# Reading a peroxiredoxin minibinder, one mutant at a time

The target, a thioredoxin-dependent peroxiredoxin: MSLQVGQPAPDFTRRSDDGRTVSLQERRGQWTVLYFYPRASSAGCSIEAQRFEAALPEFERHGAQVIGVSTDTEARQARFRDTCSLTFPLIPDSDRSLAQAYGVIGGLSGLLGMTSRATFLIDPHGTVTWIHRSANPMTHVTGALKELEAAPRTGAATS

The starting binder, 73 residues long: NLSPKEEFEKYINQFYDKVDKLDEAMKEGDKEKTEKLLKQMLKLYEKIKQYKGYPEYSDVKEFIIFLFKYVFQ

Modelled complex:
């Protein structure tokens, strides 16, 4: 059954390319922008990541953290981070288990063992509130920000 | 009246829209729509080739090569 808006986001605890522990369960009270990209260091993936990086202050103002995922190895993710000067976590999902849990394996990109490009907005309760599935690297950052701006203020921040 | 960058971005957005539709048509098994989209993407690629200086061109080129190598025989 594919993941849909309104469902609990599949939980995870993973290490990023730079050794940070990233746990969705430990992020309760905060928004999460979890985005999947097909291949580290491609032109589109580099542009998308740099746009997320440039927008981090805006995401932070809305109480959201950006987390990137691809099936690339830890070494390739680290090189991608260095080349693009990224500061948010990059998860090497080499066994594809996270991509499978989020339903982003398959279609044309699946023929090459890559994820499709997709972005999930996960609220402070761990619920998926928005999903954007598009090969276009230009639409994910602006789409995520628009949804955050339209969202009710988080209970964790204001209570 | 579009600048070269704006024209390129227009064609790139159109190309990616067709990639998304192609993926859907293939999942549905719609061979006629798949063939129409492939032809449209090749025509669009000819326009995109005029803008080889932009980094996104390499992604488009790689995708077209992938289609002919593994999908469209």
């Amino acid at each position: 059954m594919s993941l849909q808006v309104g469902q609990p986001a599949p939980d995870f605890t993973r290490r990023s390319d730079d050794g940070r522990t990233v746990s969705l369960q430990e992020r309760r009270g905060q928004w999460t922008v979890l985005y999947f990209y097909p291949r580290a260091s491609s032109a589109g993936c580099s542009i998308e990541a740099q746009r997320f990086e440039a927008a981090l202050p805006e995401f932070e103002r809305h109480g959201a953290q950006v987390i990137g995922v691809s099936t690339d190895t830890e070494a390739r993710q680290a090189r991608f981070r260095d080349t693009c000067s990224l500061t948010f976590p990059l998860i090497p999902d080499s066994d594809r288990s996270l991509a499978q849990a989020y339903g982003v394996i398959g279609g044309l990109s699946g023929l090459l063992g890559m994820t499709s490009r997709a972005t999930f907005l996960i609220d402070p309760h761990g619920t998926v509130t928005w999903i954007h599935r598009s090969a276009n690297p230009m639409t994910h950052v602006t789409g995520a920000l628009k949804e955050l701006e339209a969202a009710p203020r988080t209970g964790a921040a204001t209570s | 009246n579009l600048s070269p960058k704006e024209e390129f971005e227009k064609y790139i957005n159109q190309f990616y829209d067709k990639v998304d539709k192609l993926d859907e048509a293939m999942k549905e098994g719609d061979k006629e729509k798949t063939e129409k989209l492939l032809k449209q993407m090749l025509k669009l690629y000819e326009k995109i080739k005029q803008y080889k200086g932009y980094p996104e061109y390499s992604d488009v080129k790689e995708f077209i090569i992938f289609l002919f190598k593994y999908v469209f025989q």

The target site includes a hydrophobic patch at Leu108, Leu111 and Leu112, a loop from Ser134 to Met138, and a helical stretch bearing Ala43, Gly44 and Ile47. The binder's first helix meets the loop and Leu108, while its third reaches the leucines and the helical stretch.

Every structure and outcome here comes from computation, not experiment. Each mutant is compared with the best design so far, called the template.

## Mutant 1

Q: Could Asp20Glu with Pro55Ala weaken the interaction?

A: Yes, it likely weakens it greatly. In the template, Asp20 hydrogen-bonds to target Ser134 and the Ala135 backbone, while Pro55 only grazes target Ala43. The mutant yields no reliable pose. A longer acid may fit the loop poorly, but either substitution could be responsible.

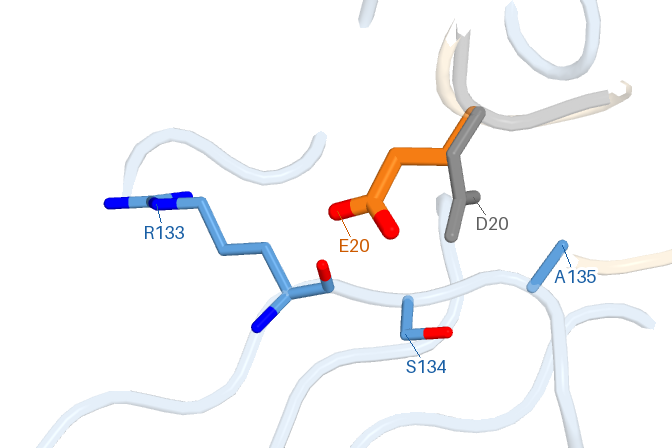
Asp20Glu overlaid on the template's pose near target Arg133, Ser134 and Ala135, with the old side chain gray, the new orange and the target blue. These views use one predicted model apiece and draw its polar contacts as dashes; the text follows the consensus of the predictions, so the two can differ.

## Mutant 2

Q: Gain, loss or no change from Met26Phe?

A: A large predicted gain. In the first helix, Met26 packs against target Leu108 alone, whereas Phe26 also covers Gly107 and Leu111. Binder Lys27 now rests on Gly107 too. A broad aromatic ring probably buries more of this greasy patch than a slender methionine can. This becomes the template.

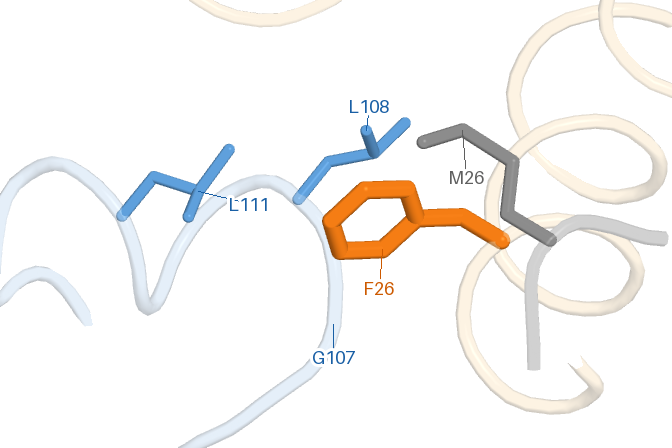
Met26Phe beside target Gly107, Leu108 and Leu111.

## Mutant 3

Q: Does Tyr16Val with Lys27Asn strengthen the binder's hold?

A: No, predicted binding gets much weaker. Tyr16 lies across target Ala135, Asn136 and Pro137, and Lys27 meets Gly107. With both shortened, no trustworthy pose emerges. Valine probably cannot span the loop as the ring does, though its effect isn't isolated.

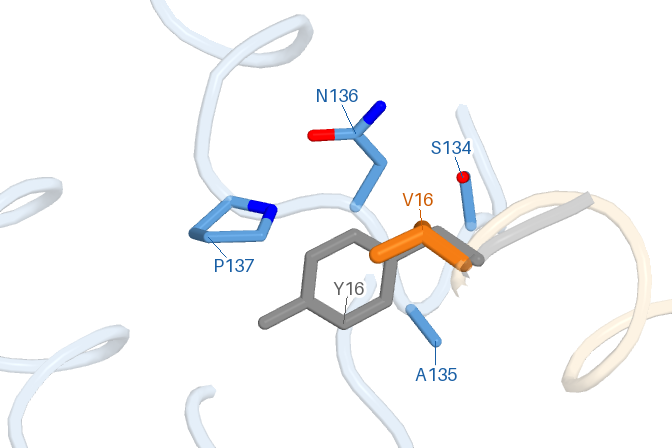
Tyr16Val overlaid on the template's pose near target Ser134 to Pro137.

## Mutant 4

Q: In which direction does Asp23Pro with Phe26Leu push binding?

A: Sharply downward, the prediction says. Asp23 hydrogen-bonds to the backbone of target Leu108; proline cannot, and tends to distort helices. Leu26 merely brushes Leu108, giving up the ring's wider coverage. New contacts elsewhere, including a salt bridge from binder Glu56 to target Arg51, apparently don't compensate.

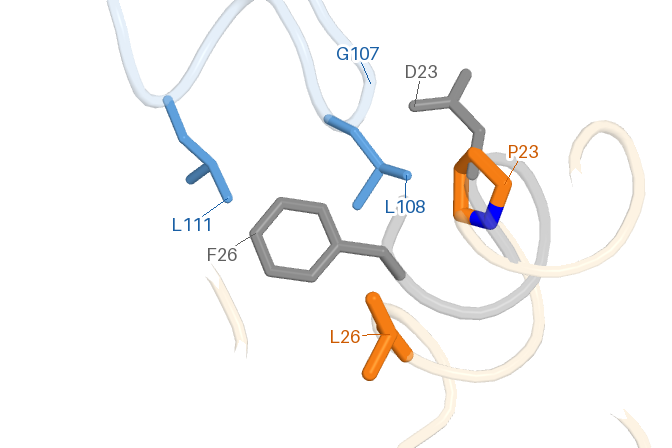
Phe26Leu and Asp23Pro beside target Gly107, Leu108 and Leu111.

## Mutant 5

Q: Would Asn13Ser with Tyr16Thr make a stronger or weaker candidate?

A: Much weaker, by prediction. Asn13's hydrogen bond to target Asn136 and Tyr16's packing along the loop give way to an uncertain pose. Both mutants that shrink Tyr16 fare badly, suggesting that the ring matters, although each carries a second substitution.

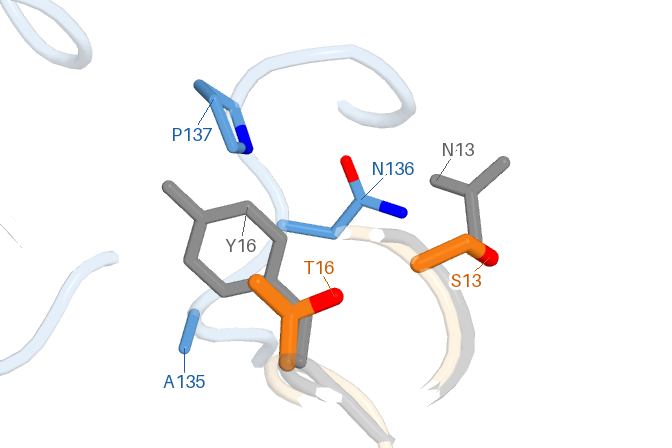
Tyr16Thr and Asn13Ser near target Ala135, Asn136 and Pro137.

## Mutant 6

Q: Suppose I'm ordering Phe63Met with Val71Met. Does it bind better or worse than the template?

A: Worse; predicted binding drops. On the third helix, Phe63 packs against target Leu108, and Val71 skims Leu108 and Leu111. Neither methionine keeps a steady contact, and binder Tyr70 moves from target Leu112 to Leu111. Flexible side chains may hold this edge less neatly.

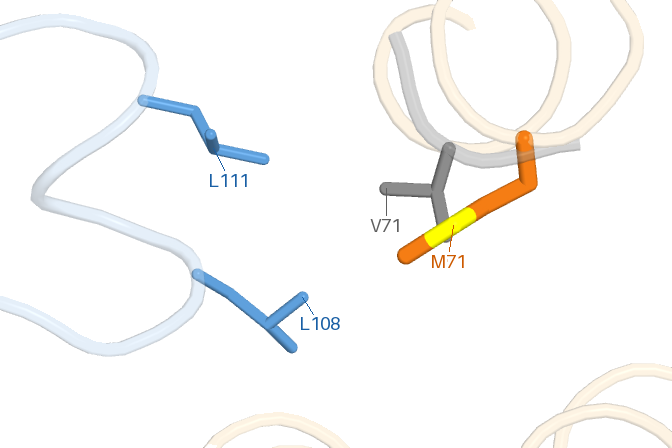
Val71Met near target Leu108 and Leu111.

## Mutant 7

Q: Could Asn13Gln with Pro55Glu weaken the interaction?

A: Yes, a steep drop is predicted. Glutamine lengthens the side chain that bonds to target Asn136, and glutamate puts charge where proline grazes target Ala43. Without a dependable pose, the cause stays open.

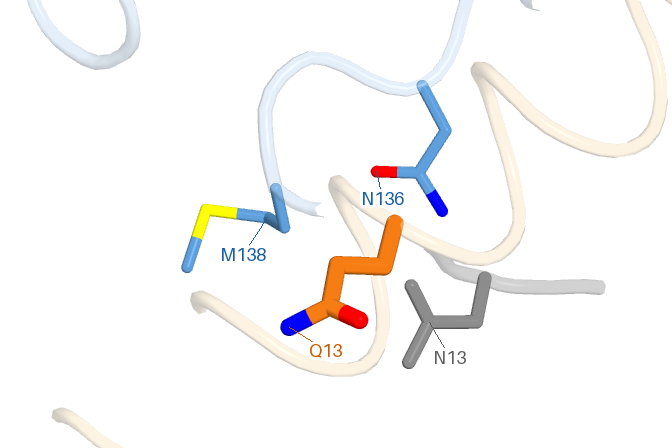
Asn13Gln near target Asn136 and Met138.

## Mutant 8

Q: Gain, loss or no change from Pro55Leu with Asp59Phe?

A: A large predicted loss. Asp59, near Pro55 on the third helix, hydrogen-bonds to the backbone of target Ala43 and Gly44. Phenylalanine cannot make those bonds and may be too bulky there. No convincing pose remains, and Pro55Leu may share the blame.

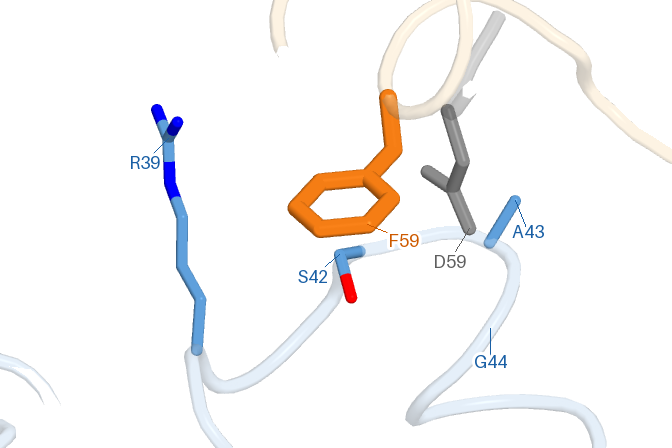
Asp59Phe near target Arg39, Ser42, Ala43 and Gly44.

## Mutant 9

Q: Does Glu7Leu with Asp59Ala strengthen the binder's hold?

A: Yes, predicted binding strengthens. Position 7 makes no steady target contact either way. Ala59 gives up the backbone hydrogen bonds but still packs against target Ala43, and the pose shifts. Binder Ile12 gains target Met138 and Pro55 gains Ile47, while Phe63 loosens from Leu108 and Phe66 from Leu111.

A small, uncharged residue may let the helix settle better, though Glu7Leu could contribute. Both substitutions enter the template.

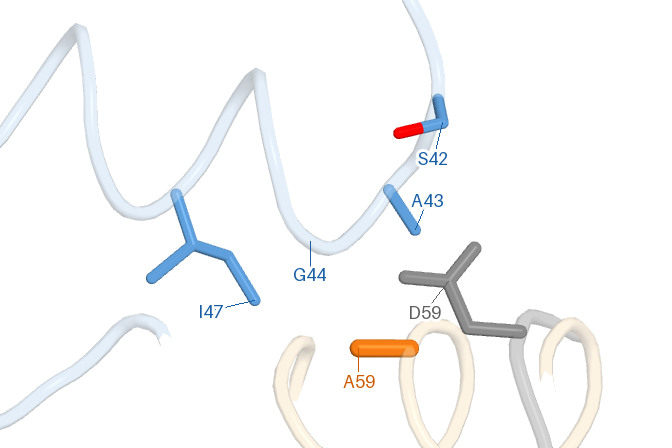
Asp59Ala near target Ser42, Ala43, Gly44 and Ile47.

## Mutant 10

Q: In which direction does Pro55Ser with Ala59Gly push binding?

A: Far downward, as modelled. Ser55 loses proline's packing against target Ile47, Gly59 only skims Ala43 and Gly44, and binder Ile12 leaves Met138. Both substitutions remove nonpolar surface, and glycine may also loosen the helix.

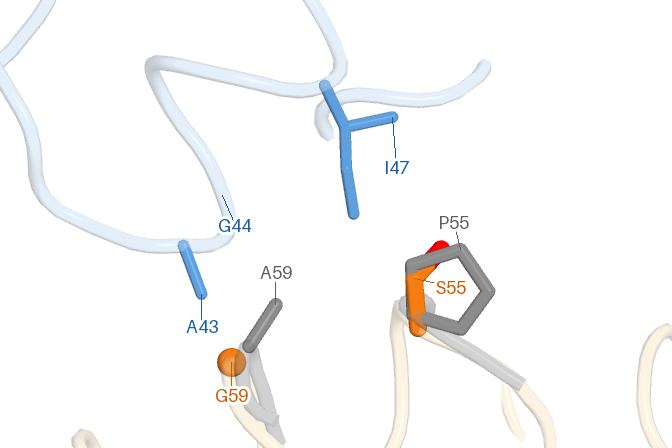
Ala59Gly and Pro55Ser near target Ala43, Gly44 and Ile47.

## Mutant 11

Q: Would Asp20Asn with Glu56Asp make a stronger or weaker candidate?

A: Far weaker, the prediction suggests, with no credible pose. Asn20 removes the charge from a hydrogen-bonding partner of the target loop. Asp56 shortens a side chain that packs against target Ile47 and Met138, perhaps drawing charge closer to nonpolar surface. Either could hurt.

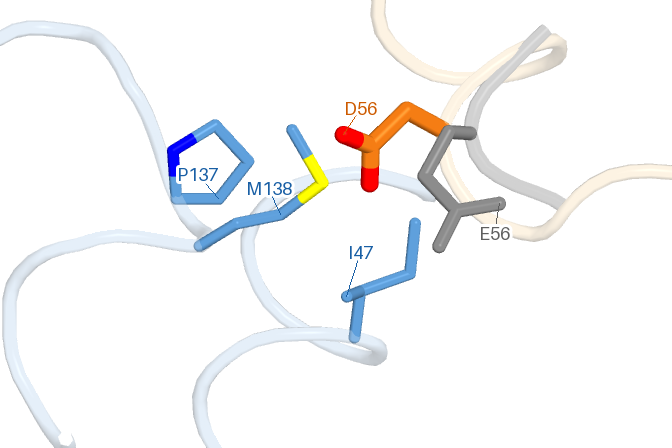
Glu56Asp overlaid on the template's pose near target Ile47, Pro137 and Met138.

## Mutant 12

Q: If I order Asn13Tyr with Glu56Leu, should I expect better or worse binding?

A: Better; predicted binding improves. Tyr13 trades the hydrogen bond to target Asn136 for packing against Thr139. Leu56 keeps glutamate's contacts with target Ile47 and Met138 and adds Pro137, although binder Ile12 loses Met138. Leucine plausibly suits these nonpolar neighbors better than an acid does. The pair shares the credit and joins the template.

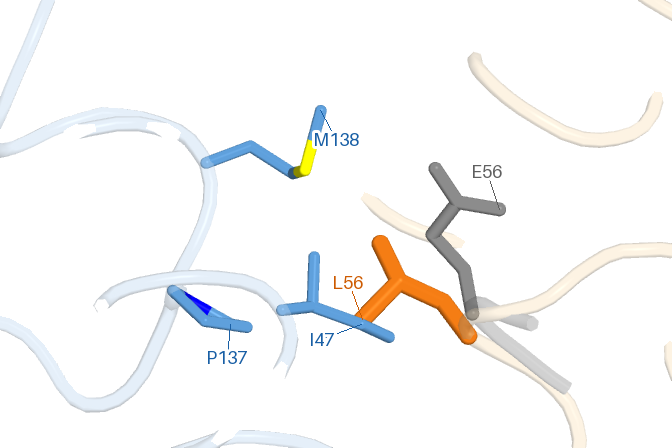
Glu56Leu beside target Ile47, Pro137 and Met138.

## Mutant 13

Q: Could Leu37Val with Tyr51Phe weaken the interaction?

A: Yes, it likely does. Binder positions 37, in the second helix, and 51, in a loop, make no steady target contact before or after. Leu56 loses target Pro137, but the contacts offer little explanation; the effect may run through the binder's own packing.

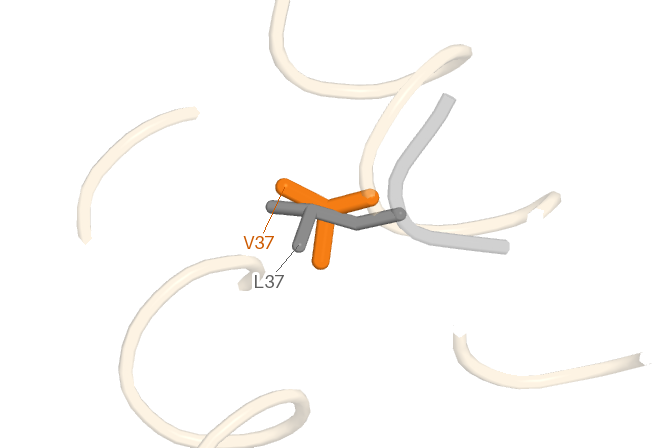
Leu37Val, with no target residue close enough to draw.

## Mutant 14

Q: Gain, loss or no change from Tyr51Phe with Phe63Glu?

A: Essentially no predicted change. Phe51 stays off the target, Glu63 gives up only a faint touch on target Leu108, and binder Asp23 picks up packing there. Leu56 again loses Pro137, this time without a net cost, which tentatively points to Leu37Val for the previous drop. The template stays.

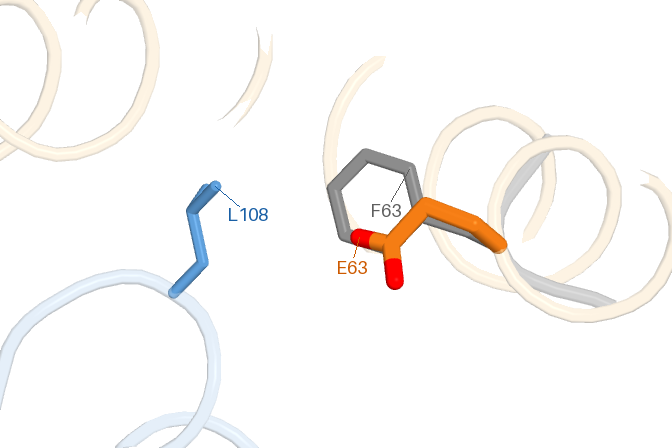
Phe63Glu near target Leu108.

## Mutant 15

Q: Does Glu46Lys strengthen the binder's hold?

A: No, predicted binding stays roughly where it is. This second-helix position has no steady target contact with either charge, which probably explains the indifference. The substitution isn't kept.

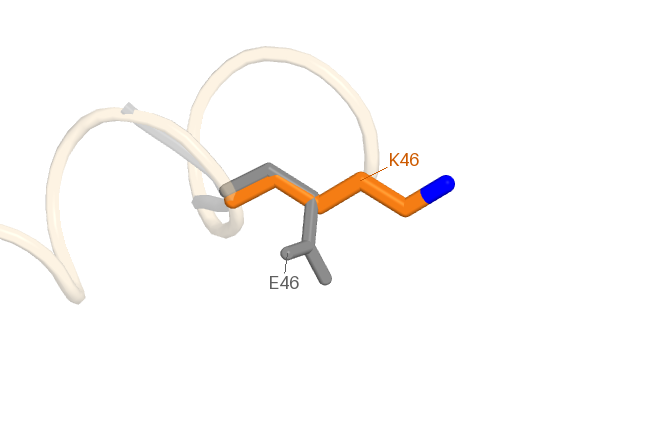
Glu46Lys, with no target residue close enough to draw.

## Mutant 16

Q: In which direction does Asp20Glu with Phe63Lys push binding?

A: Steeply downward, by prediction. Glu20 keeps the hydrogen bonds to target Ser134 and the Ala135 backbone but loses its packing against Ser134. Lys63 has no steady contact, while binder Asp23 gains packing on target Leu108. Both Asp20Glu mutants fare badly and position 63 tolerates glutamate, so suspicion falls on the longer acid at 20, though lysine isn't cleared.

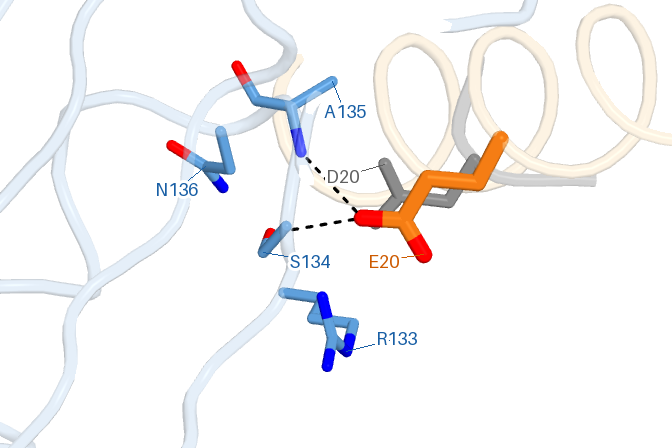
Asp20Glu beside target Arg133 to Asn136.

## What this target wants

The best design is mutant 12, which carries Glu7Leu, Asn13Tyr, Met26Phe, Glu56Leu and Asp59Ala. It is predicted to bind far better than the starting binder, with a confidently modelled interface.

Its sequence: NLSPKELFEKYIYQFYDKVDKLDEAFKEGDKEKTEKLLKQMLKLYEKIKQYKGYPLYSAVKEFIIFLFKYVFQ

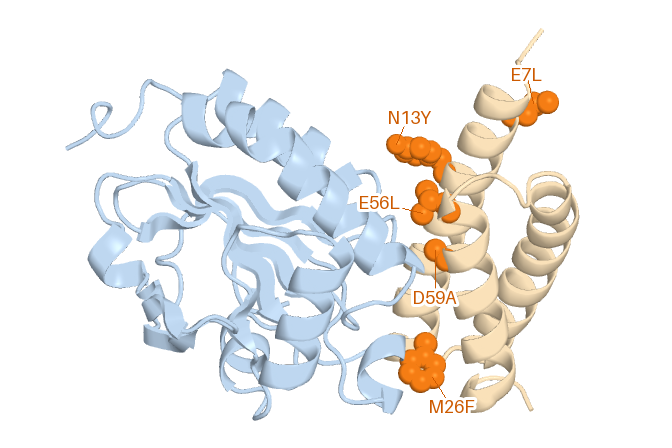
The final complex, with the target pale blue, the binder pale orange and side chains that differ from the start as orange spheres.

The predictions favor broad hydrophobic cover on the target's leucines. Binder Phe26 is the clearest case, being the only gain traced to a single substitution. Leu22, Phe66, Tyr70 and Val71 complete that cover, and Asp23 bonds to the target's Leu108 backbone.

Along the target's Ser134 to Thr139 stretch, they favor aromatic rings at binder positions 13 and 16 and a short acid at 20. Near target Ala43 and Ile47, they favor proline at binder position 55, leucine at 56 and a small alanine at 59, with Glu62 bonding to the Ala43 backbone.

The predictions argue against shrinking binder Tyr16 or Phe26, lengthening or neutralizing Asp20, placing proline at 23, replacing Pro55, or putting phenylalanine or glycine at 59. These warnings all come from paired substitutions, so each is an inference about its position.